# Side-chain swaps in a minibinder against a bS18 acetyltransferase

The target was [ribosomal protein bS18]-alanine N-acetyltransferase from Syntrophotalea.

Target sequence: MADFPSGSFTVRTMTADDLAKIVELEGRCHITPWSAQLFEEELSRAYSTIDILWQADRLVGYICFWQVCDELHILNVAVDRAFRRRGLGRVLVEHVLQHGRAGGCDRAFLEVRTGNRGAIALYDSLGFEVIGRRVKYYPDGEDALVMERKILHS

Starting binder sequence: MEEFIIELISLSILISAISYLYDNGIYDKEEAEEAYEEAKNKLTELRAKVLRVDNNQDIARAIRIMIAYLKQEIKNLEEKIKKEQ

Computed backbone of the complex, before any changes:
Amino acid sequence: MADFPSGSFTVRTMTADDLAKIVELEGRCHITPWSAQLFEEELSRAYSTIDILWQADRLVGYICFWQVCDELHILNVAVDRAFRRRGLGRVLVEHVLQHGRAGGCDRAFLEVRTGNRGAIALYDSLGFEVIGRRVKYYPDGEDALVMERKILHS
Amino acid sequence: MEEFIIELISLSILISAISYLYDNGIYDKEEAEEAYEEAKNKLTELRAKVLRVDNNQDIARAIRIMIAYLKQEIKNLEEKIKKEQ
Repeated sequence: MADFPSGSFTVRTMTADDLAKIVELEGRCHITPWSAQLFEEELSRAYSTIDILWQADRLVGYICFWQVCDELHILNVAVDRAFRRRGLGRVLVEHVLQHGRAGGCDRAFLEVRTGNRGAIALYDSLGFEVIGRRVKYYPDGEDALVMERKILHS
Repeated sequence: MEEFIIELISLSILISAISYLYDNGIYDKEEAEEAYEEAKNKLTELRAKVLRVDNNQDIARAIRIMIAYLKQEIKNLEEKIKKEQ
């Protein structure tokens, strides 16, 4: 697993108190950002976790994932633009894969916009493979690639 | 879509039936093993089919959750049957 970049970063699970900050980051990161209501709904789901990457009191990024039995599902990943090119997206995804391995998951799934070359390259470098495509999956009509990674137990 | 959901529900019912038949001595170990191997094959077919179903985000993710739970149910049944040897 790659180490966090230099600087004091921590990961903490989201609480309701973080809602305003995460919604603000989300609006800057995604074409069709999640609403505050959607984040609240995820907080209420027992199988859903939102882990936030912090630098001191600054919300730098987050990852939302589901763990259902032995499967991980990565739903959303965001990193503050000011912190890009430092490998933090990779760190967040590796964090979740490590969590899933420790929890007995045998594979991870995600969808990614077909036009998001950076994220596709990142997931490919982490061992995800394209297994399908969903037409007009996103609210604006963009297709998604469906990607899967096997998780080996140790 | 509707047909796919019916197949998922049918598989859930099948898994429950195999468990019941085994628990009550109606299926012996070999019969139960043969039946759950068929259930595993059907689940594999459904996982391949999910890639061809044109869904919005919420429905697609819900279906994958259902498939994950079915996989676990089959795994639990398999482990139960193996323990009796």

All structures and binding outcomes were computational estimates, and none was measured.

## 1. Binder positions 51, 60 and 68

Swapping leucine 51 to lysine, alanine 60 to methionine and alanine 68 to glycine gave a predicted worse binder than the starting design, which remained the reference. Position 51 lay in a loop, and the others in helix 3. Neither design could be placed reliably on the target, so contacts offered no explanation.

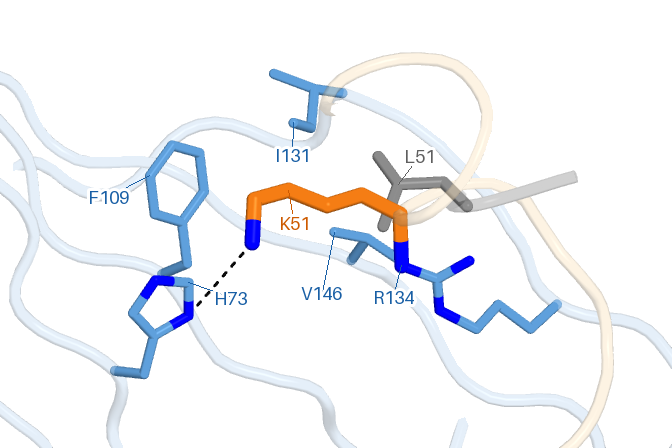
Leucine 51 to lysine near target Phe109, Ile131 and Val146, with the old binder overlaid on the new pose (old side chain gray, new orange, target residues blue). Each close-up shows one of several predicted models, with close polar atoms joined by dashes; the text counts only contacts that most of the models share.

## 2. Binder positions 56 and 61

Changing asparagine 56 to isoleucine in the loop and arginine 61 to lysine in helix 3 was predicted to be detrimental to binding, relative to the reference. The binding geometry stayed uncertain, leaving the cause unclear.

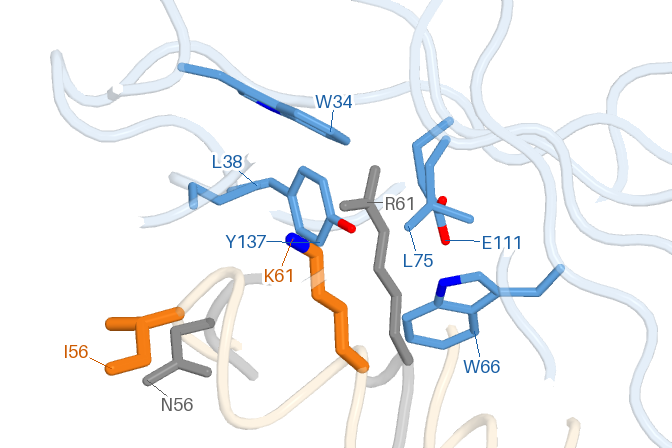
Arginine 61 to lysine and asparagine 56 to isoleucine, with target Trp34, Trp66 and Tyr137.

## 3. Binder positions 57, 68 and 72

In the model, glutamine 57 to leucine, alanine 68 to glycine and glutamine 72 to alanine, all in helix 3, appeared to weaken binding. Glycine can destabilize a helix, but there was again no dependable complex to interpret.

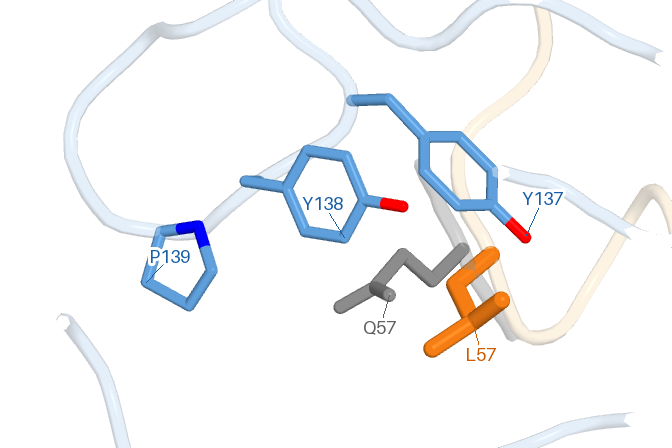
Glutamine 57 to leucine, with target Tyr137, Tyr138 and Pro139.

## 4. Binder positions 52 and 68

Predicted affinity after swapping arginine 52 to asparagine and alanine 68 to leucine stood far above that of the reference. A defined interface emerged: Asn52 in the binder's loop hydrogen-bonded to the backbone of target Arg133, while binder Leu68 rested against target Val68, Glu71 and His73. Leucine plausibly filled space that alanine could not, and the short amide may have anchored the loop, although their contributions were not separated. This candidate became the reference.

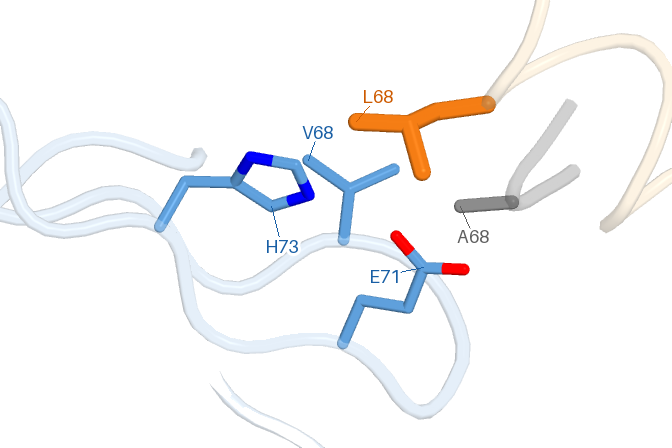
Alanine 68 to leucine, with target Val68, Glu71 and His73.

## 5. Binder positions 51, 71 and 72

For leucine 51 to phenylalanine, lysine 71 to arginine and glutamine 72 to methionine, the prediction was much worse binding. Binder Phe51 added a contact with target Phe109, and Arg71 in helix 3 kept the salt bridges to target Asp70 and Glu71. However, positions 71 and 72 both left target Cys69, binder Ile65 lost target Tyr47, and binder Leu68 lost target Glu71. The new side chains may have unseated the helix.

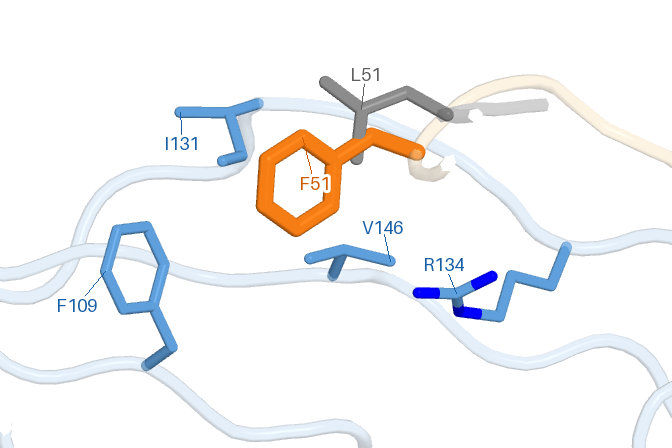
Leucine 51 to phenylalanine, with target Phe109, Ile131 and Val146.

## 6. Binder positions 47 and 56

The binder was altered by swapping arginine 47 to lysine and asparagine 56 to aspartate, and its modelled grip loosened. Position 47, in helix 2, retained its salt bridge to target Glu71, and position 56 still only grazed target Lys136 and Tyr137. These contacts did not explain the decline.

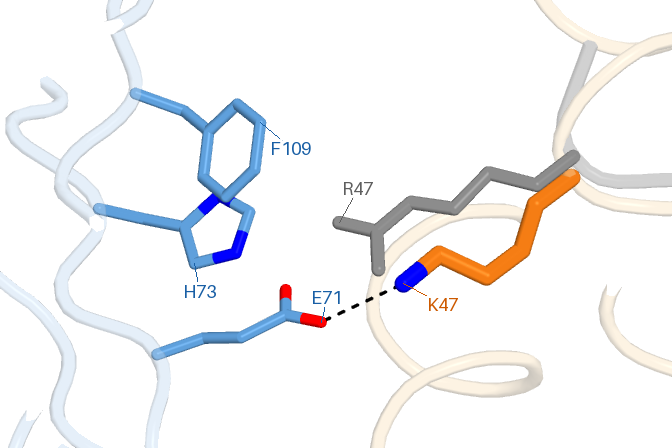
Arginine 47 to lysine, with target Glu71, His73 and Phe109.

## 7. Binder positions 54 and 69

Swapping aspartate 54 to glutamate and tyrosine 69 to phenylalanine gave a predicted better binder. In helix 3, Tyr69 had made no consistent contact, whereas Phe69 settled against target Tyr47 and Val68. Removing the hydroxyl may have suited this largely nonpolar patch. Loop position 54 meanwhile lost its contact with target Val135. Both swaps were carried forward.

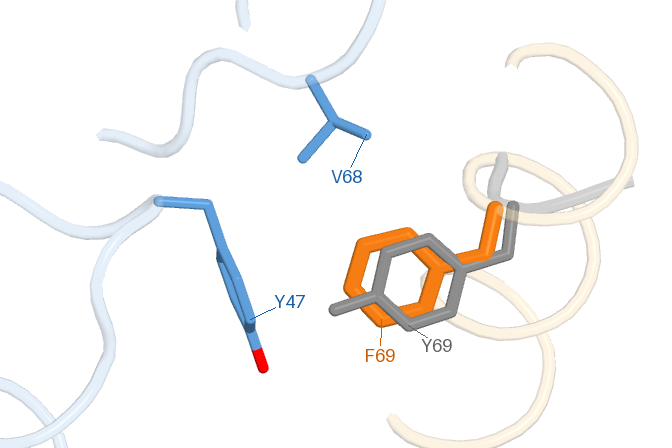
Tyrosine 69 to phenylalanine, with target Tyr47 and Val68.

## 8. Binder positions 64 and 68

Changing arginine 64 to lysine and leucine 68 to phenylalanine in helix 3 was predicted to be highly detrimental to binding. Binder Lys64 kept the salt bridge to target Glu111 but lost target His73, while binder Phe68 exchanged target Glu71 for Trp66. Binder Ile65, Phe69 and Gln72 also lost interactions with target Tyr47, Val68 and Cys69, respectively, suggesting that the bulkier ring might have displaced the helix.

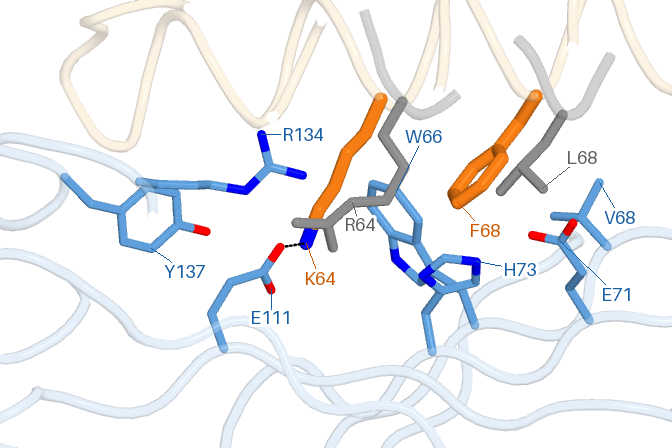
Arginine 64 to lysine and leucine 68 to phenylalanine, with target Trp66, His73 and Glu111.

## 9. Binder positions 4 and 57

In the model, phenylalanine 4 to leucine and glutamine 57 to phenylalanine appeared to strengthen binding. Position 57 kept its packing and backbone hydrogen bond with target Tyr137 but traded target Tyr138 for Trp34 and Leu38, hydrophobic partners that plausibly suited a phenyl ring. Binder Asn52 gained a main-chain hydrogen bond with target Arg133. Position 4, in helix 1, had no persistent target contact in either form. This candidate became the reference.

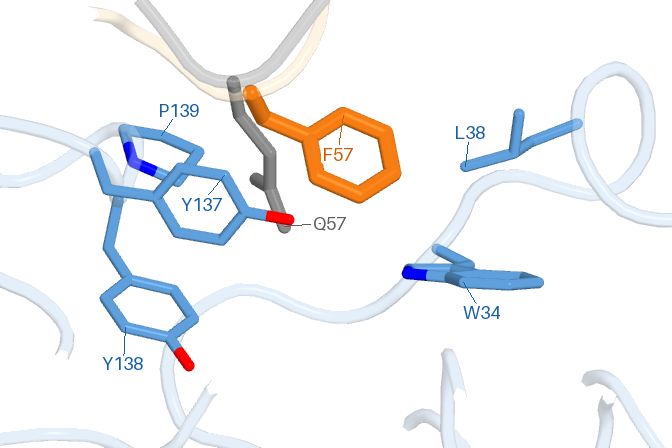
Glutamine 57 to phenylalanine, with target Trp34, Leu38 and Tyr137.

## 10. Binder positions 51, 56 and 57

Computed affinity after swapping leucine 51 to aspartate, asparagine 56 to tyrosine and phenylalanine 57 to isoleucine fell far below that of the reference. Binder Asp51 gave up target Ile131 and Val146 for a salt bridge to Arg134. Binder Ile57 no longer reached target Trp34 or Leu38, and position 56 stayed peripheral. Binder Asn52 and Val53 lost their hydrogen bonds to the target backbone. These losses apparently outweighed the salt bridge and new contacts between binder Arg61 and target Leu75.

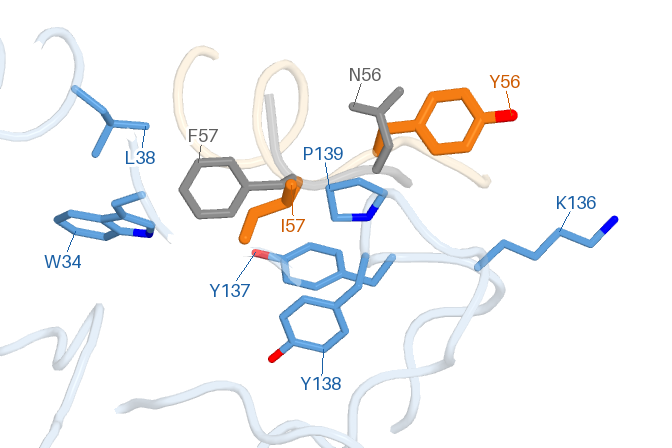
Phenylalanine 57 to isoleucine and asparagine 56 to tyrosine, with target Trp34, Leu38 and Tyr137.

## 11. Binder positions 55 and 72

For asparagine 55 to tyrosine and glutamine 72 to valine, the prediction was much weaker binding. Binder Val72 still touched target Cys69, but Tyr55 in the loop lost the backbone hydrogen bond to target Val135. Binder Asn52 also lost its bonds to target Arg133, and binder Leu51 left target Ile131. The loop may have slipped, despite a new salt bridge from binder Glu54 to target Lys136.

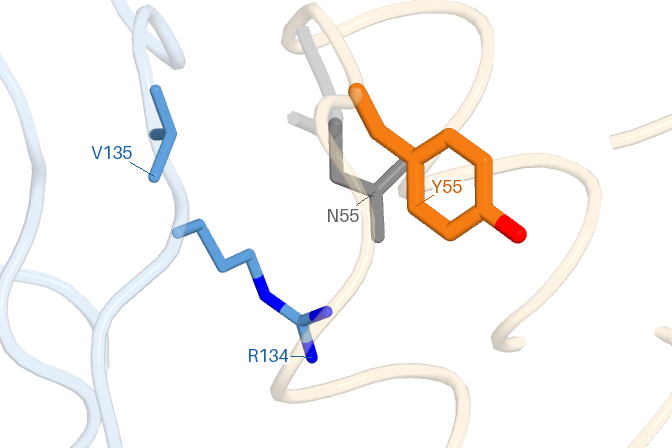
Asparagine 55 to tyrosine, with target Arg134 and Val135.

## 12. Binder positions 51, 54 and 71

This candidate carried leucine 51 to glutamine, glutamate 54 to aspartate and lysine 71 to arginine, and its modelled grip loosened sharply. In the reference, Leu51 lay against target Ile131 and Val146, Glu54 now touched target Val135 and Lys136, and Lys71 paired with target Asp70 and Glu71. The candidate had no reliable placement. Both charges were preserved, which suggested that shape or lost hydrophobicity mattered.

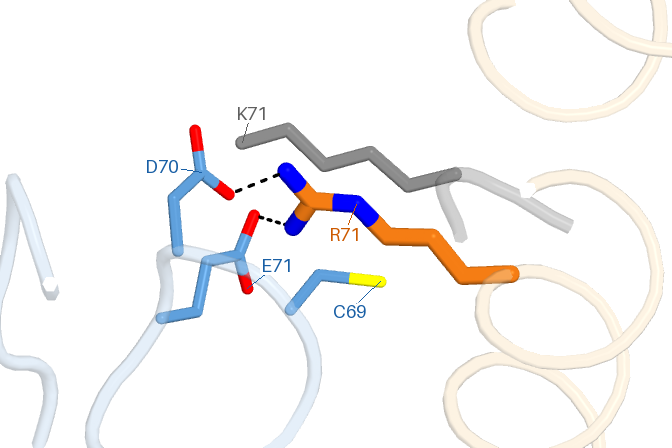
Lysine 71 to arginine, with target Cys69, Asp70 and Glu71.

## 13. Binder positions 55, 62 and 64

Swapping asparagine 55 to methionine, alanine 62 to glutamate and arginine 64 to methionine gave a predicted better binder. Binder Arg64 had contacted target Trp66 and His73 and paired with Glu111, but sat near the like charge of target Arg134. Its replacement only brushed the target, and the backbone of binder Val50 gained a hydrogen bond to Arg134. Relief of repulsion may have outweighed the lost salt bridge. Binder Met55 preserved the backbone bond to target Val135, while Glu62 in helix 3 made no lasting contact. All three swaps were kept.

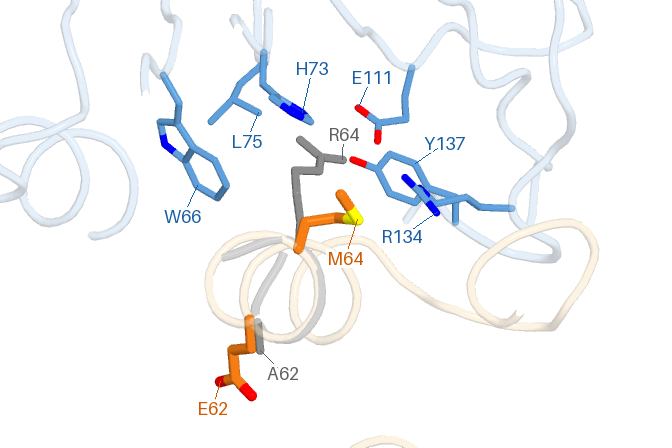
Arginine 64 to methionine and alanine 62 to glutamate, with target Trp66, Glu111 and Arg134.

## 14. Binder positions 53, 61 and 65

Changing valine 53 to phenylalanine, arginine 61 to lysine and isoleucine 65 to threonine was predicted to impair binding. Loop positions 52 and 53 lost their main-chain pairing with target Arg133 and Val135. Binder Lys61 kept the salt bridge to target Glu42 but not Glu41, and binder Thr65 replaced packing against target Tyr47 and Trp66 with a hydrogen bond to Tyr47. New loop interactions with target Gly132 and Lys136 apparently did not compensate.

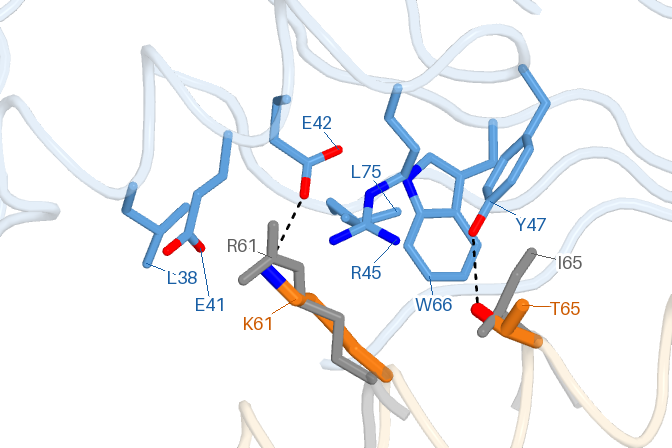
Arginine 61 to lysine and isoleucine 65 to threonine, with target Glu41, Glu42, Tyr47 and Trp66.

## 15. Binder positions 51 and 71

In the model, leucine 51 to alanine and lysine 71 to phenylalanine appeared to weaken binding greatly. Binder Ala51 lost target Ile131 and Val146, and took over the main-chain bond to target Arg133 from binder Asn52. Binder Phe71 still touched target Cys69 but could not form salt bridges with Asp70 and Glu71. Either loss could have been responsible, despite new contacts from binder Lys75 to target Asp70 and binder Arg47 to target Phe109.

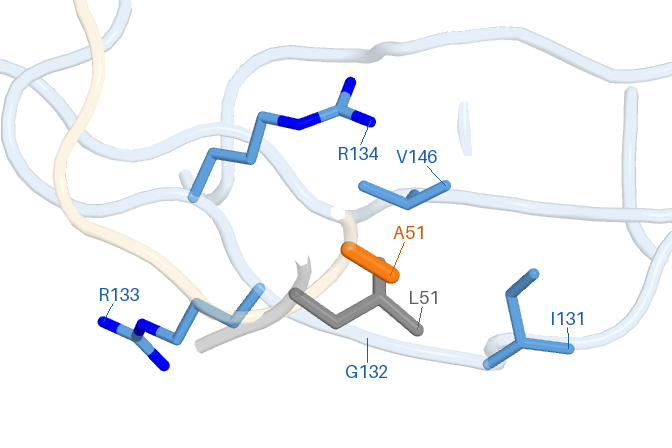
Leucine 51 to alanine, with target Ile131, Arg133 and Val146.

## 16. Binder positions 52 and 68

Predicted affinity after reverting asparagine 52 to arginine and leucine 68 to alanine stood far below that of the reference. Binder Arg52 no longer held target Arg133, and binder Ala68 retained target Val68 but lost Trp66, Glu71 and His73. Binder Val53 and Met55 lost their backbone bonds to target Val135, and binder Phe69 left target Tyr47. The replaced pair therefore seemed to support neighbouring contacts too.

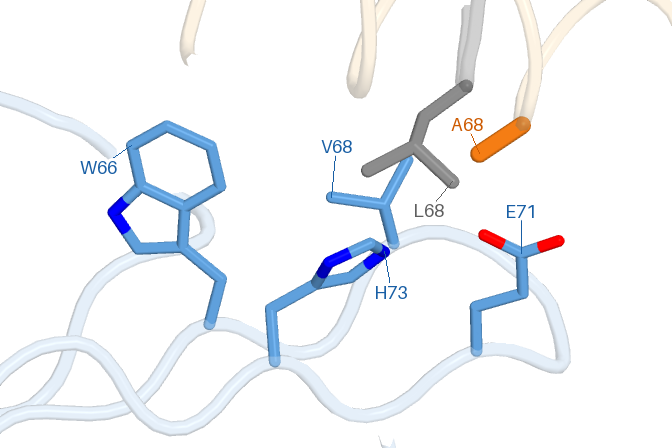
Leucine 68 to alanine, with target Trp66, Val68, Glu71 and His73.

## 17. Binder positions 47, 54 and 60

For arginine 47 to isoleucine, glutamate 54 to lysine and alanine 60 to isoleucine, the prediction was much worse binding. No trustworthy complex emerged, so explanations were tentative. Binder Ile47 could not reproduce the salt bridge to target Glu71, binder Lys54 may have repelled target Lys136, and binder Ile60 may have crowded target Tyr137, against which alanine had fitted.

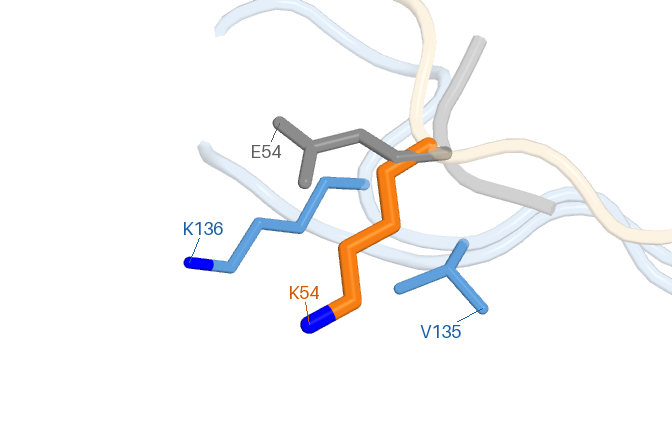
Glutamate 54 to lysine, with target Val135 and Lys136.

## Final design and target preferences

Candidate 13 was the best overall, with a confidently modelled interface and predicted binding far better than that of the starting design.

Final sequence: MEELIIELISLSILISAISYLYDNGIYDKEEAEEAYEEAKNKLTELRAKVLNVEMNFDIAREIMIMILFLKQEIKNLEEKIKKEQ

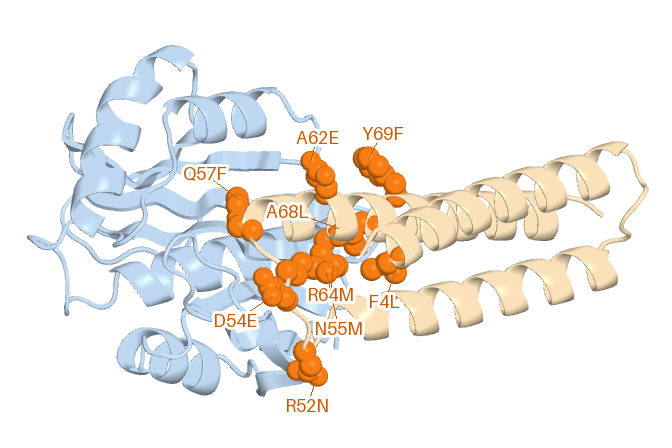
The final complex, with the target pale blue, the binder pale orange and side chains that differ from the start as orange spheres.

Because swaps were always grouped, preferences at single positions remained inferences. The predictions favored a binder loop whose residues 52, 53 and 55 paired with the backbone of target Arg133 and Val135, with asparagine at 52 and leucine at 51 covering target Ile131 and Val146. Along helix 3, they favored nonpolar side chains: Phe57 against target Trp34, Leu38 and Tyr137, a small Ala60, and Ile65, Leu68 and Phe69 across target Tyr47, Trp66 and Val68. They also favored positive charge facing acidic patches, with binder Arg61 at target Glu41 and Glu42 and binder Arg47 and Lys71 around target Asp70 and Glu71, but a neutral residue at 64, near target Arg134.

The predictions disfavored candidates that replaced binder Leu51, shrank or enlarged Leu68, put aromatic rings at loop positions 53 or 55, or exchanged arginine and lysine at the interface, even though that exchange preserved charge.